Engineer: The target is collagen type VIII alpha 2, possibly a single domain of it, and the site is a mostly beta-stranded surface together with the C-terminal tail. The binder is a nanobody.

Target sequence: MYHHLQFLLFICFSLFNGSSPESSTEIKEISSNIKKLTDTFVGSCSSSKHDYLSLERRLTDLENRLNGHSPLGQTVFFNAYSSNALICDSGCNVTYTQTFGDSHSALDVQTGIFECPRSGHYFFQFHALVESGHEARVIILVNDVPTLYMYDKDHAKYNWRYSMISQSLIYAIHRGDKVVVRLHKGALKGGGSHAFTSFVGMLVQENDDGINKSKSPKSLFK

Starting nanobody: QVQLVESGGGSVQAGGSLRLSCAASGNINDNMLFGWFRQGPGKEREGVASIYDAMEFTYYTDSVKGRFTISQDNAKNTIYLQMNSLKPEDTAMYFCAGQYLGRFSRVRWSEMDYWGRGTQVTVSS

Predicted structure:
């Protein structure tokens, strides 16, 4: 491009130094040809600018995908704890008093509901201590569909024992899906400075919203 | 192995009732989750209700809550679905299904271990 401008200047300089046009017709012809060359040059620059802008958009899109995949803000995790006791006869959501991280503010500690911010396979883990002399029956639900059961029914026979219930789950969920832990029946130990109840979640592999729809609990229960 | 045989299907007017039965035989234990599924004309199979007796827990899809009741009679190894206030949209082939949860107690709703042959329910307007 720099050489084309120099060439145009060279042509104009040669016309002024080498000869005078004989008539206004020759001046008009030269002006028309200069305009045609200028329009062609601008057209070539516009086409090259289009290609450059297209490539820049593609690079920006790739960079946005990489940043969405790579940085800590792109992964999803939460780590929630409760120091509260919970006693329930007919189903109560487990709620939490503390978090040690919630990358997308996706867990509502007051309702106990995790709303999935990105589709994918998630690791979930729940731990709780069963209250002495009580049972505990705990369910992990996805969009209110029961997905994982945990229980210790025989613990109610022993007032001097504590029993930990825990289970983990890797599960495909979609953006907007709601995950909650529910105490169906029994008692979870809490109180004071001890946080015996914990719920952890982490995105393991991000997926498109359409992947594995047939395996989602929501797709089976409408 | 477990075998599931449904019965009690038929035709009924809208607002009527039917009771489906699922006779379970074979190697049954209290870690079995049982469920009812249905498939309407031109539709994908969907879950209706489930019962997990080990936890005394029942679950219903939203469209049948308050109208359908799942229950289990362990003496007869039979699972029931009481269907009340039936609607034309309840018309479907109804399947009994079972899953052994084992030590992990994780439900694989799309991969039930055992299926019955189905029983037709038709609700006319």

Analyst: Every structure and binding change here is computed, not measured. Numbering runs sequentially along each chain, with no antibody scheme. Each variant is compared with the reference, meaning the best design so far.

Engineer: Does M55Q, in CDR2, leave the binder's affinity intact?

Analyst: No, predicted affinity drops. Met55 lies against the target's Arg137, Ile139, Tyr149 and Tyr151, and makes a backbone hydrogen bond to Arg137. Glutamine finds no stable contact, probably because its amide is too polar for this patch. The binder's Asp53 gains a salt bridge to target Lys153, but that does not compensate.

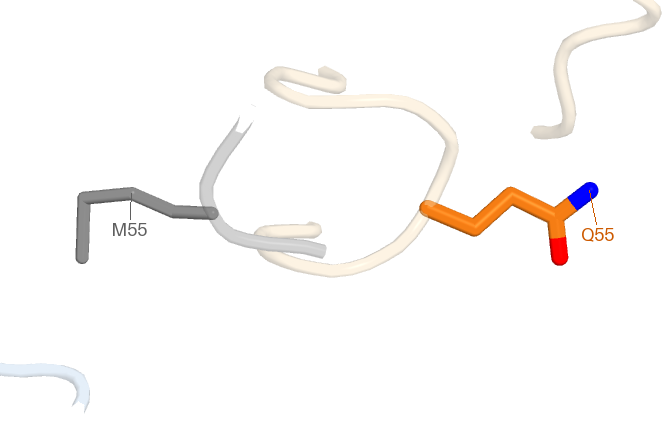
M55Q is shown with the old binder overlaid on the new pose, the old side chain gray and the new orange, while target residues, blue elsewhere, are too distant to draw. These views use one predicted model apiece and draw its polar contacts as dashes; the text goes by what most predictions agree on, which may be fewer bonds.

Engineer: Summarise the binding consequence of L101F, in CDR3.

Analyst: Essentially unaltered binding is predicted. Leucine and phenylalanine both rest on the target's Tyr149, and the ring reaches no additional partner. Leu101 stays.

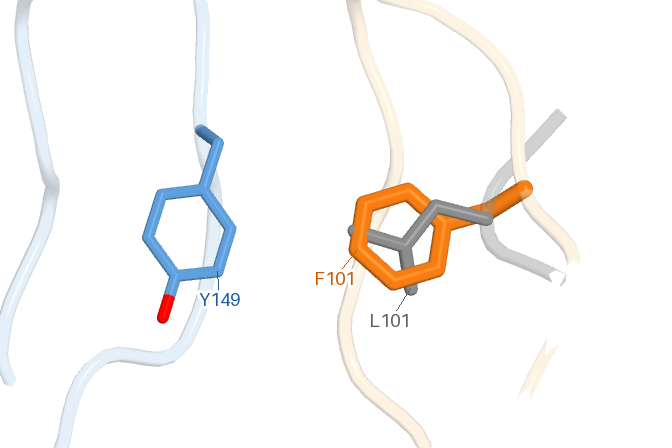
L101F is shown beside target Tyr149.

Engineer: If the S105I variant were made, would it lose grip on the target?

Analyst: Yes, its modelled grip would loosen. In CDR3, Ser105 touches the target's Tyr149 and shares a backbone-to-backbone hydrogen bond with it. Isoleucine keeps both interactions, so the contacts do not explain the loss.

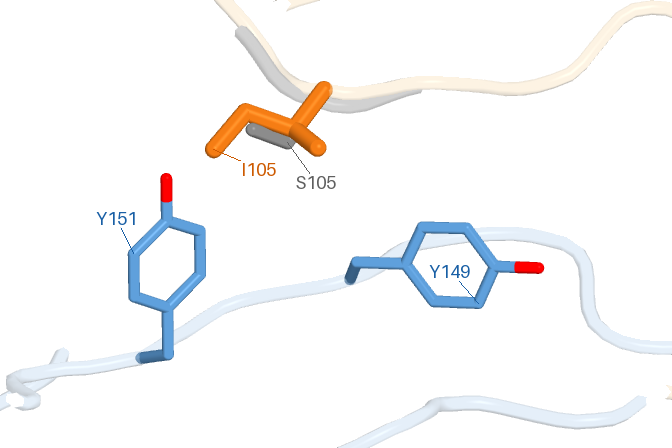
S105I appears with target Tyr149 and Tyr151.

Engineer: What does Y59M, in CDR2, do to affinity?

Analyst: It lowers predicted affinity sharply. Tyr59 spans the target's Asp144, Val145, Pro146 and Phe221. Methionine loses only Asp144, so the size of the drop suggests that a flexible chain covers the remaining surface less well than a broad, flat ring.

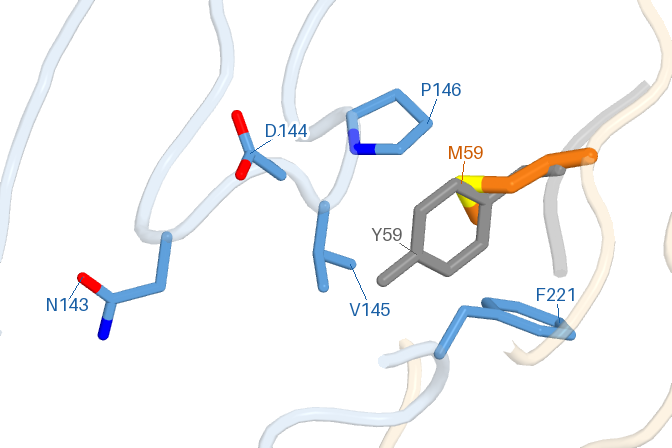
Y59M is shown among target Asp144, Val145, Pro146 and Phe221.

Engineer: If Y59V were adopted, would it be worth keeping?

Analyst: No, computed binding declines steeply. This variant has no reliable placement on the target, so its contacts are unknown. Valine is plausibly too short to bridge Pro146 and Phe221 as tyrosine does.

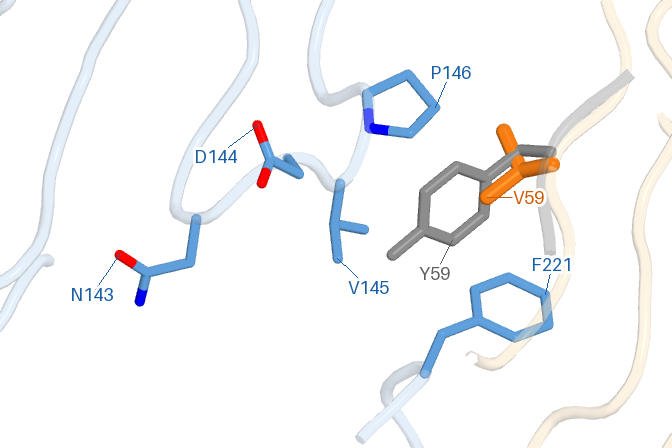
Target Asp144, Val145, Pro146 and Phe221 are drawn around Y59V.

Engineer: Does Y59L leave affinity intact?

Analyst: No, predicted affinity falls a long way, and again the binding arrangement is uncertain. Leucine is larger than valine, yet hydrophobic bulk alone seems unable to replace the tyrosine.

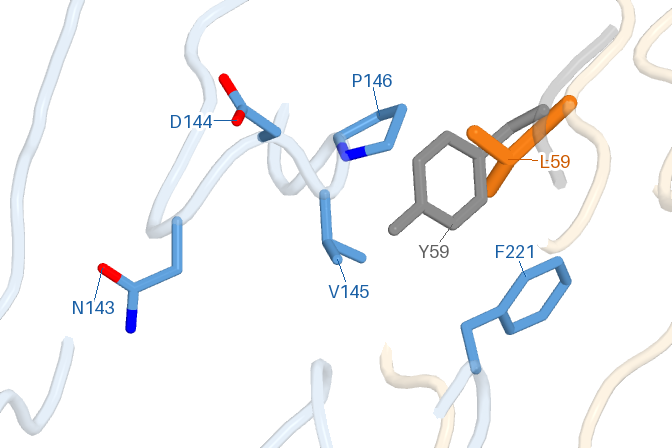
Y59L appears with target Asn143 through Pro146, and Phe221.

Engineer: Summarise the binding consequence of S105F.

Analyst: About the same predicted binding, so Ser105 stays. Phenylalanine preserves the backbone bond and packing with the target's Tyr149, and also reaches Tyr151 without evident benefit. Since this large ring is tolerated, isoleucine's problem may be its branching near the backbone, not its size.

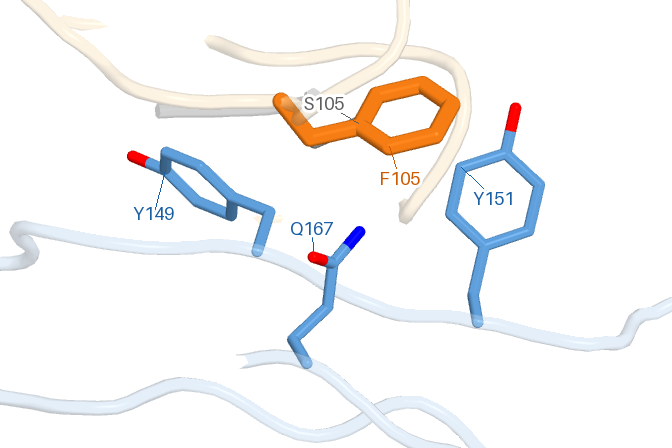
S105F is shown with target Tyr149, Tyr151 and Gln167.

Engineer: Would W109R, in CDR3, make the binder lose grip?

Analyst: Yes, its grip is expected to loosen greatly. Trp109 sits against the target's Val145, Pro146 and Phe221 and hydrogen-bonds to the Pro146 backbone. With arginine, no dependable complex emerges. A flexible, charged side chain probably suits this nonpolar surface poorly.

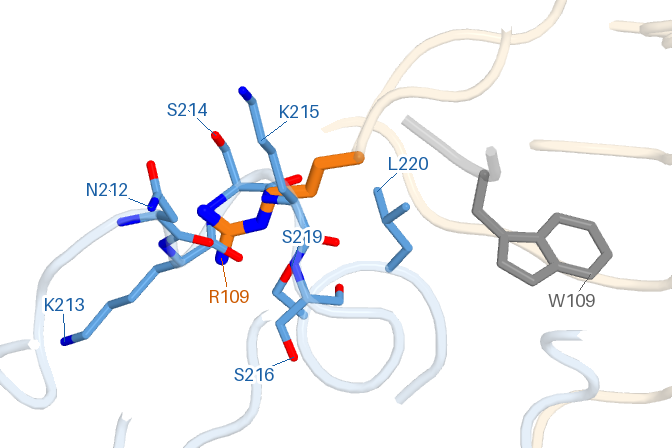
W109R is overlaid on the earlier design's pose, with target residues including Lys215, Ser219 and Leu220.

Engineer: What does V107H, also in CDR3, do to affinity?

Analyst: It lowers the computed affinity. Val107 pairs its backbone with the target's Thr147 and leans on Tyr149. Histidine keeps both and adds contact with Pro146, but the binder's Trp109 loses its hydrogen bond to that proline. The larger side chain may be disturbing its neighbour.

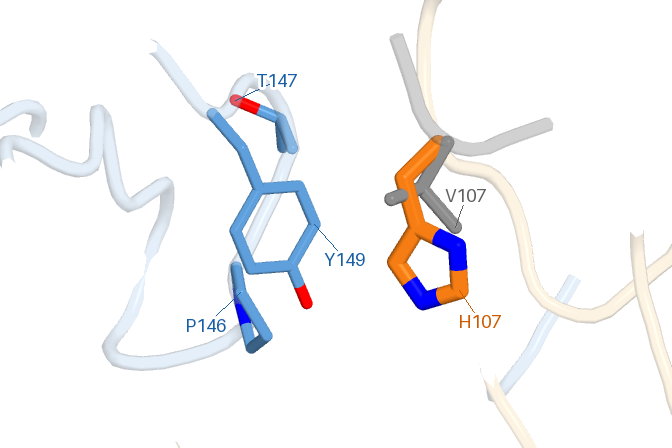
V107H appears beside target Pro146, Thr147 and Tyr149.

Engineer: If R106Q were adopted, would it be worth keeping?

Analyst: Yes, predicted binding improves, and this variant becomes the reference. In CDR3, Arg106 lies against the target's Leu148 and Leu169, whereas glutamine contacts Tyr171. A shorter, neutral side chain may be easier to accommodate than a positive charge beside these hydrophobic residues.

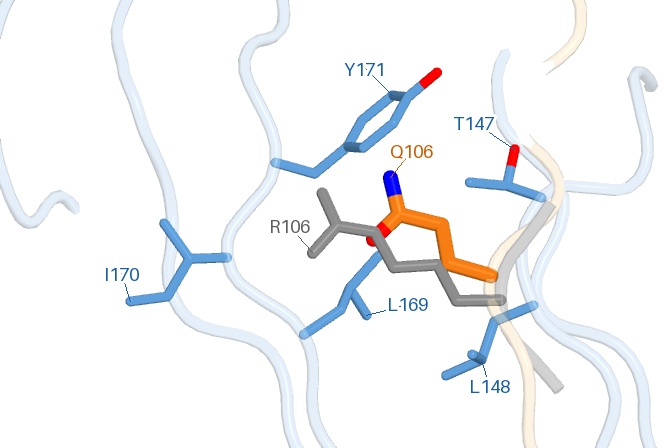
R106Q is shown with target Leu148, Leu169 and Tyr171.

Engineer: With Gln106 in place, does W109F leave affinity intact?

Analyst: No, modelled affinity drops heavily. In this reference, Trp109 touches the target's Val145, Leu220 and Phe221 and bonds to the Pro146 backbone. Phenylalanine touches Val145, Pro146 and Phe221, but loses Leu220 and has no ring NH to donate. Tryptophan's hydrogen bond, its larger surface, or both appear to matter.

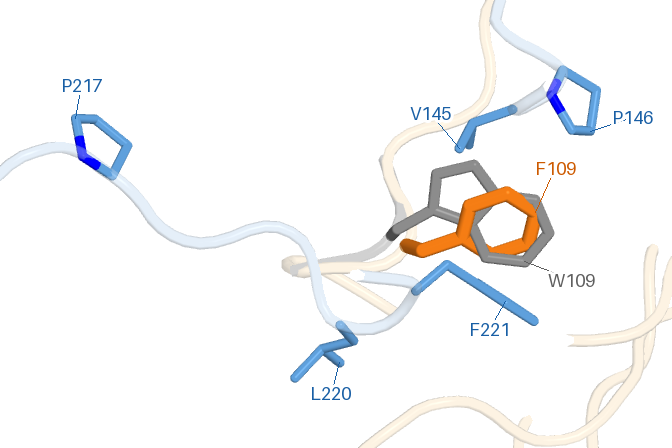
W109F is shown among target Val145, Pro146, Leu220 and Phe221.

Engineer: Summarise the binding consequence of Y59P.

Analyst: Reduced binding is predicted. Proline retains the target's Pro146 and Phe221 but gives up Asp144 and Val145, while the binder's Trp109 gains packing against Pro146. The penalty is milder than for the other Tyr59 mutations, though against a different reference, and the contacts do not clearly say why.

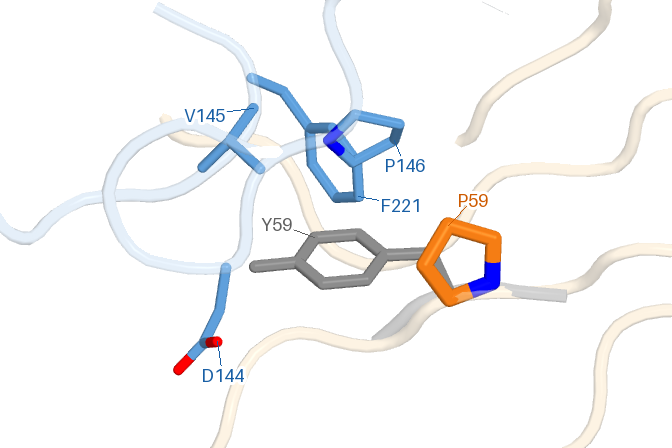
Y59P appears with target Asp144, Val145, Pro146 and Phe221.

Engineer: If the V107Q variant were made, would it lose grip?

Analyst: Yes, its predicted grip would loosen drastically. It cannot be placed with confidence, so the fate of valine's contacts with target Thr147 and Tyr149 is unclear. Together with histidine, it suggests that this position prefers a compact, nonpolar side chain.

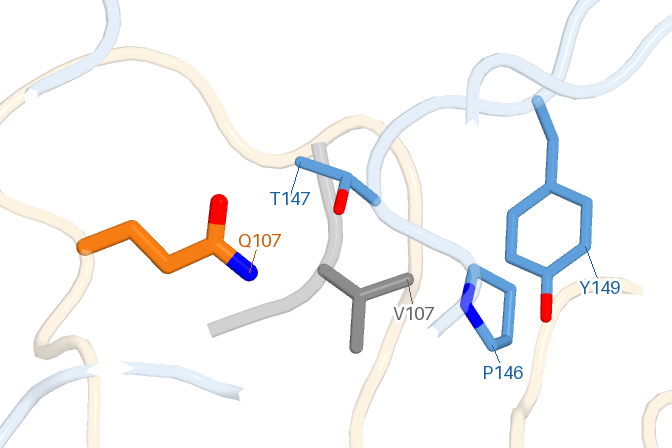
V107Q is overlaid on the earlier design's pose, beside target Pro146, Thr147 and Tyr149.

Engineer: What does N31H, in CDR1, do to affinity?

Analyst: Nothing meaningful; computed affinity holds steady. Asparagine and histidine each hydrogen-bond to the target's Tyr151, so either polar group seems adequate. The binder's Tyr52 also picks up contact with Tyr151, with no clear gain. Asn31 stays.

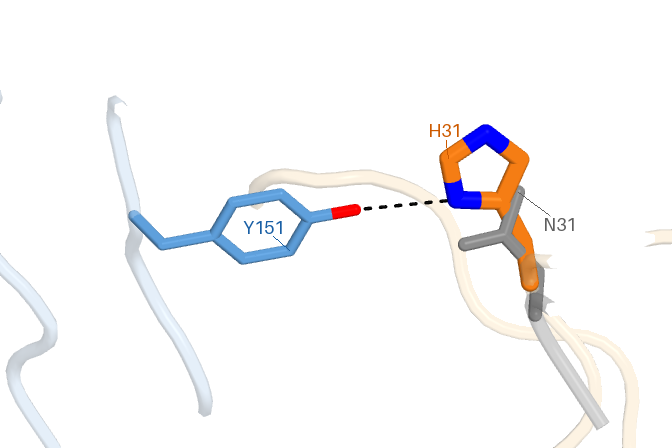
N31H is shown next to target Tyr151.

Engineer: Would F57Y, in CDR2, be worth keeping for binding purposes?

Analyst: Yes, modelled binding improves, making F57Y/R106Q the reference. Both rings contact the target's Ile139, Pro146, Tyr149 and His184. In the binder's framework, Phe37 gains contact with target Lys222, and Gly47 switches its backbone bond from target Leu220 to Phe221. The added hydroxyl shows no hydrogen bond to the target, so the local contacts leave the gain unexplained.

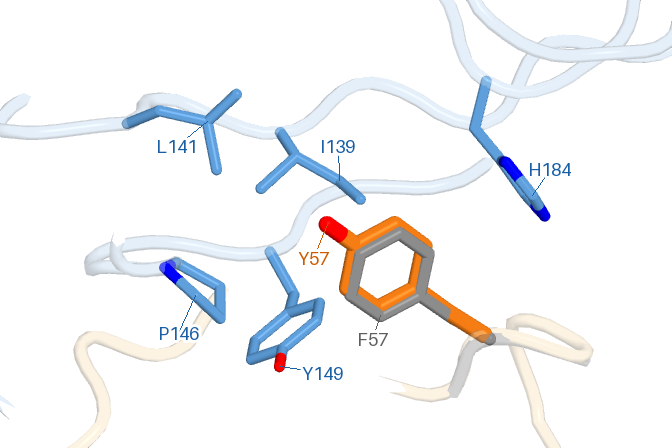
F57Y is shown among target Ile139, Pro146, Tyr149 and His184.

Engineer: Does M55S leave that reference's affinity intact?

Analyst: No, predicted affinity drops severely. Serine holds none of methionine's contacts with the target's Arg137, Ile139, Tyr149 and Tyr151. The binder shifts, and its Asn31 loses the bond to Tyr151, although its Asp53 gains a salt bridge to target Lys153. As with glutamine, a polar replacement apparently leaves this patch unfilled.

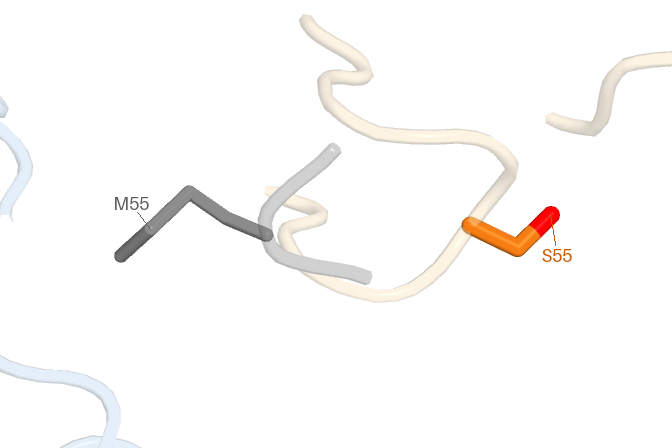
M55S is shown with the old binder overlaid on the new pose and no target residue near enough to draw.

Engineer: Summarise the binding consequence of F104T, in CDR3.

Analyst: Little change in expected binding, so Phe104 stays. Threonine keeps the packing against the target's Met150 and Gln167 and the backbone bond to Gln167, and adds another hydrogen bond to that glutamine. This may offset the smaller surface and the packing lost elsewhere, between binder Glu56 and target Arg137, and binder Val107 and target Thr147.

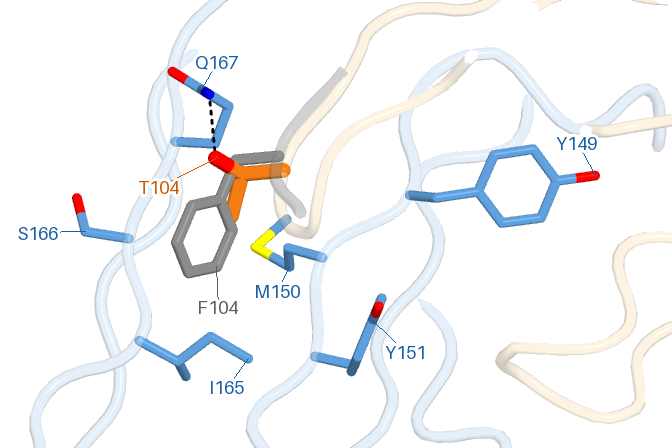
F104T appears with target residues including Met150, Ile165 and Gln167.

Engineer: Which design comes out best overall?

Analyst: The F57Y/R106Q variant. It is predicted to bind far better than the starting nanobody, and its interface is modelled with confidence.

Final sequence: QVQLVESGGGSVQAGGSLRLSCAASGNINDNMLFGWFRQGPGKEREGVASIYDAMEYTYYTDSVKGRFTISQDNAKNTIYLQMNSLKPEDTAMYFCAGQYLGRFSQVRWSEMDYWGRGTQVTVSS

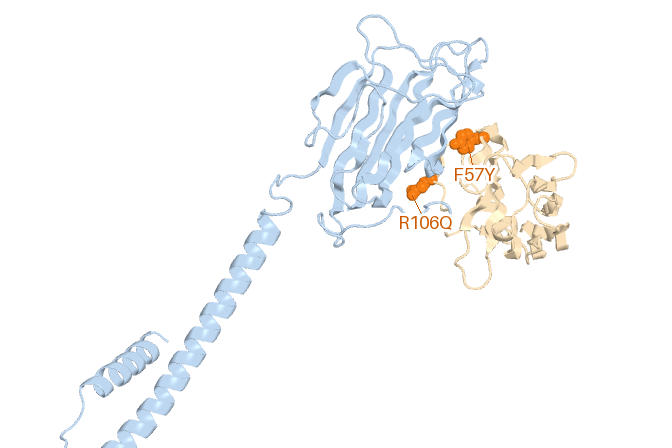
The whole final complex is shown with the target pale blue, the binder pale orange and the F57Y/R106Q side chains as orange spheres.

Engineer: What does this target want from a binder?

Analyst: The predictions favor large, well-fitted side chains on two neighbouring patches. The binder's Tyr59 and Trp109 cover the target's Val145, Pro146 and Phe221, with tryptophan also supplying a hydrogen bond. The binder's Met55 and Tyr57 cover the area around target Ile139 and Tyr149, with tyrosine preferred over phenylalanine at 57.

Alongside these, CDR3 pairs its backbone with target Thr147 and Tyr149. There the predictions favor compact valine at 107, neutral glutamine over arginine at 106, and serine or phenylalanine over isoleucine at 105. Binder positions 31, 101 and 104 each tolerate a replacement that preserves their contacts. The mutations to avoid, on these predictions, are polar residues at 55, larger polar ones at 107, nonaromatic ones at 59, and replacing Trp109, even with phenylalanine.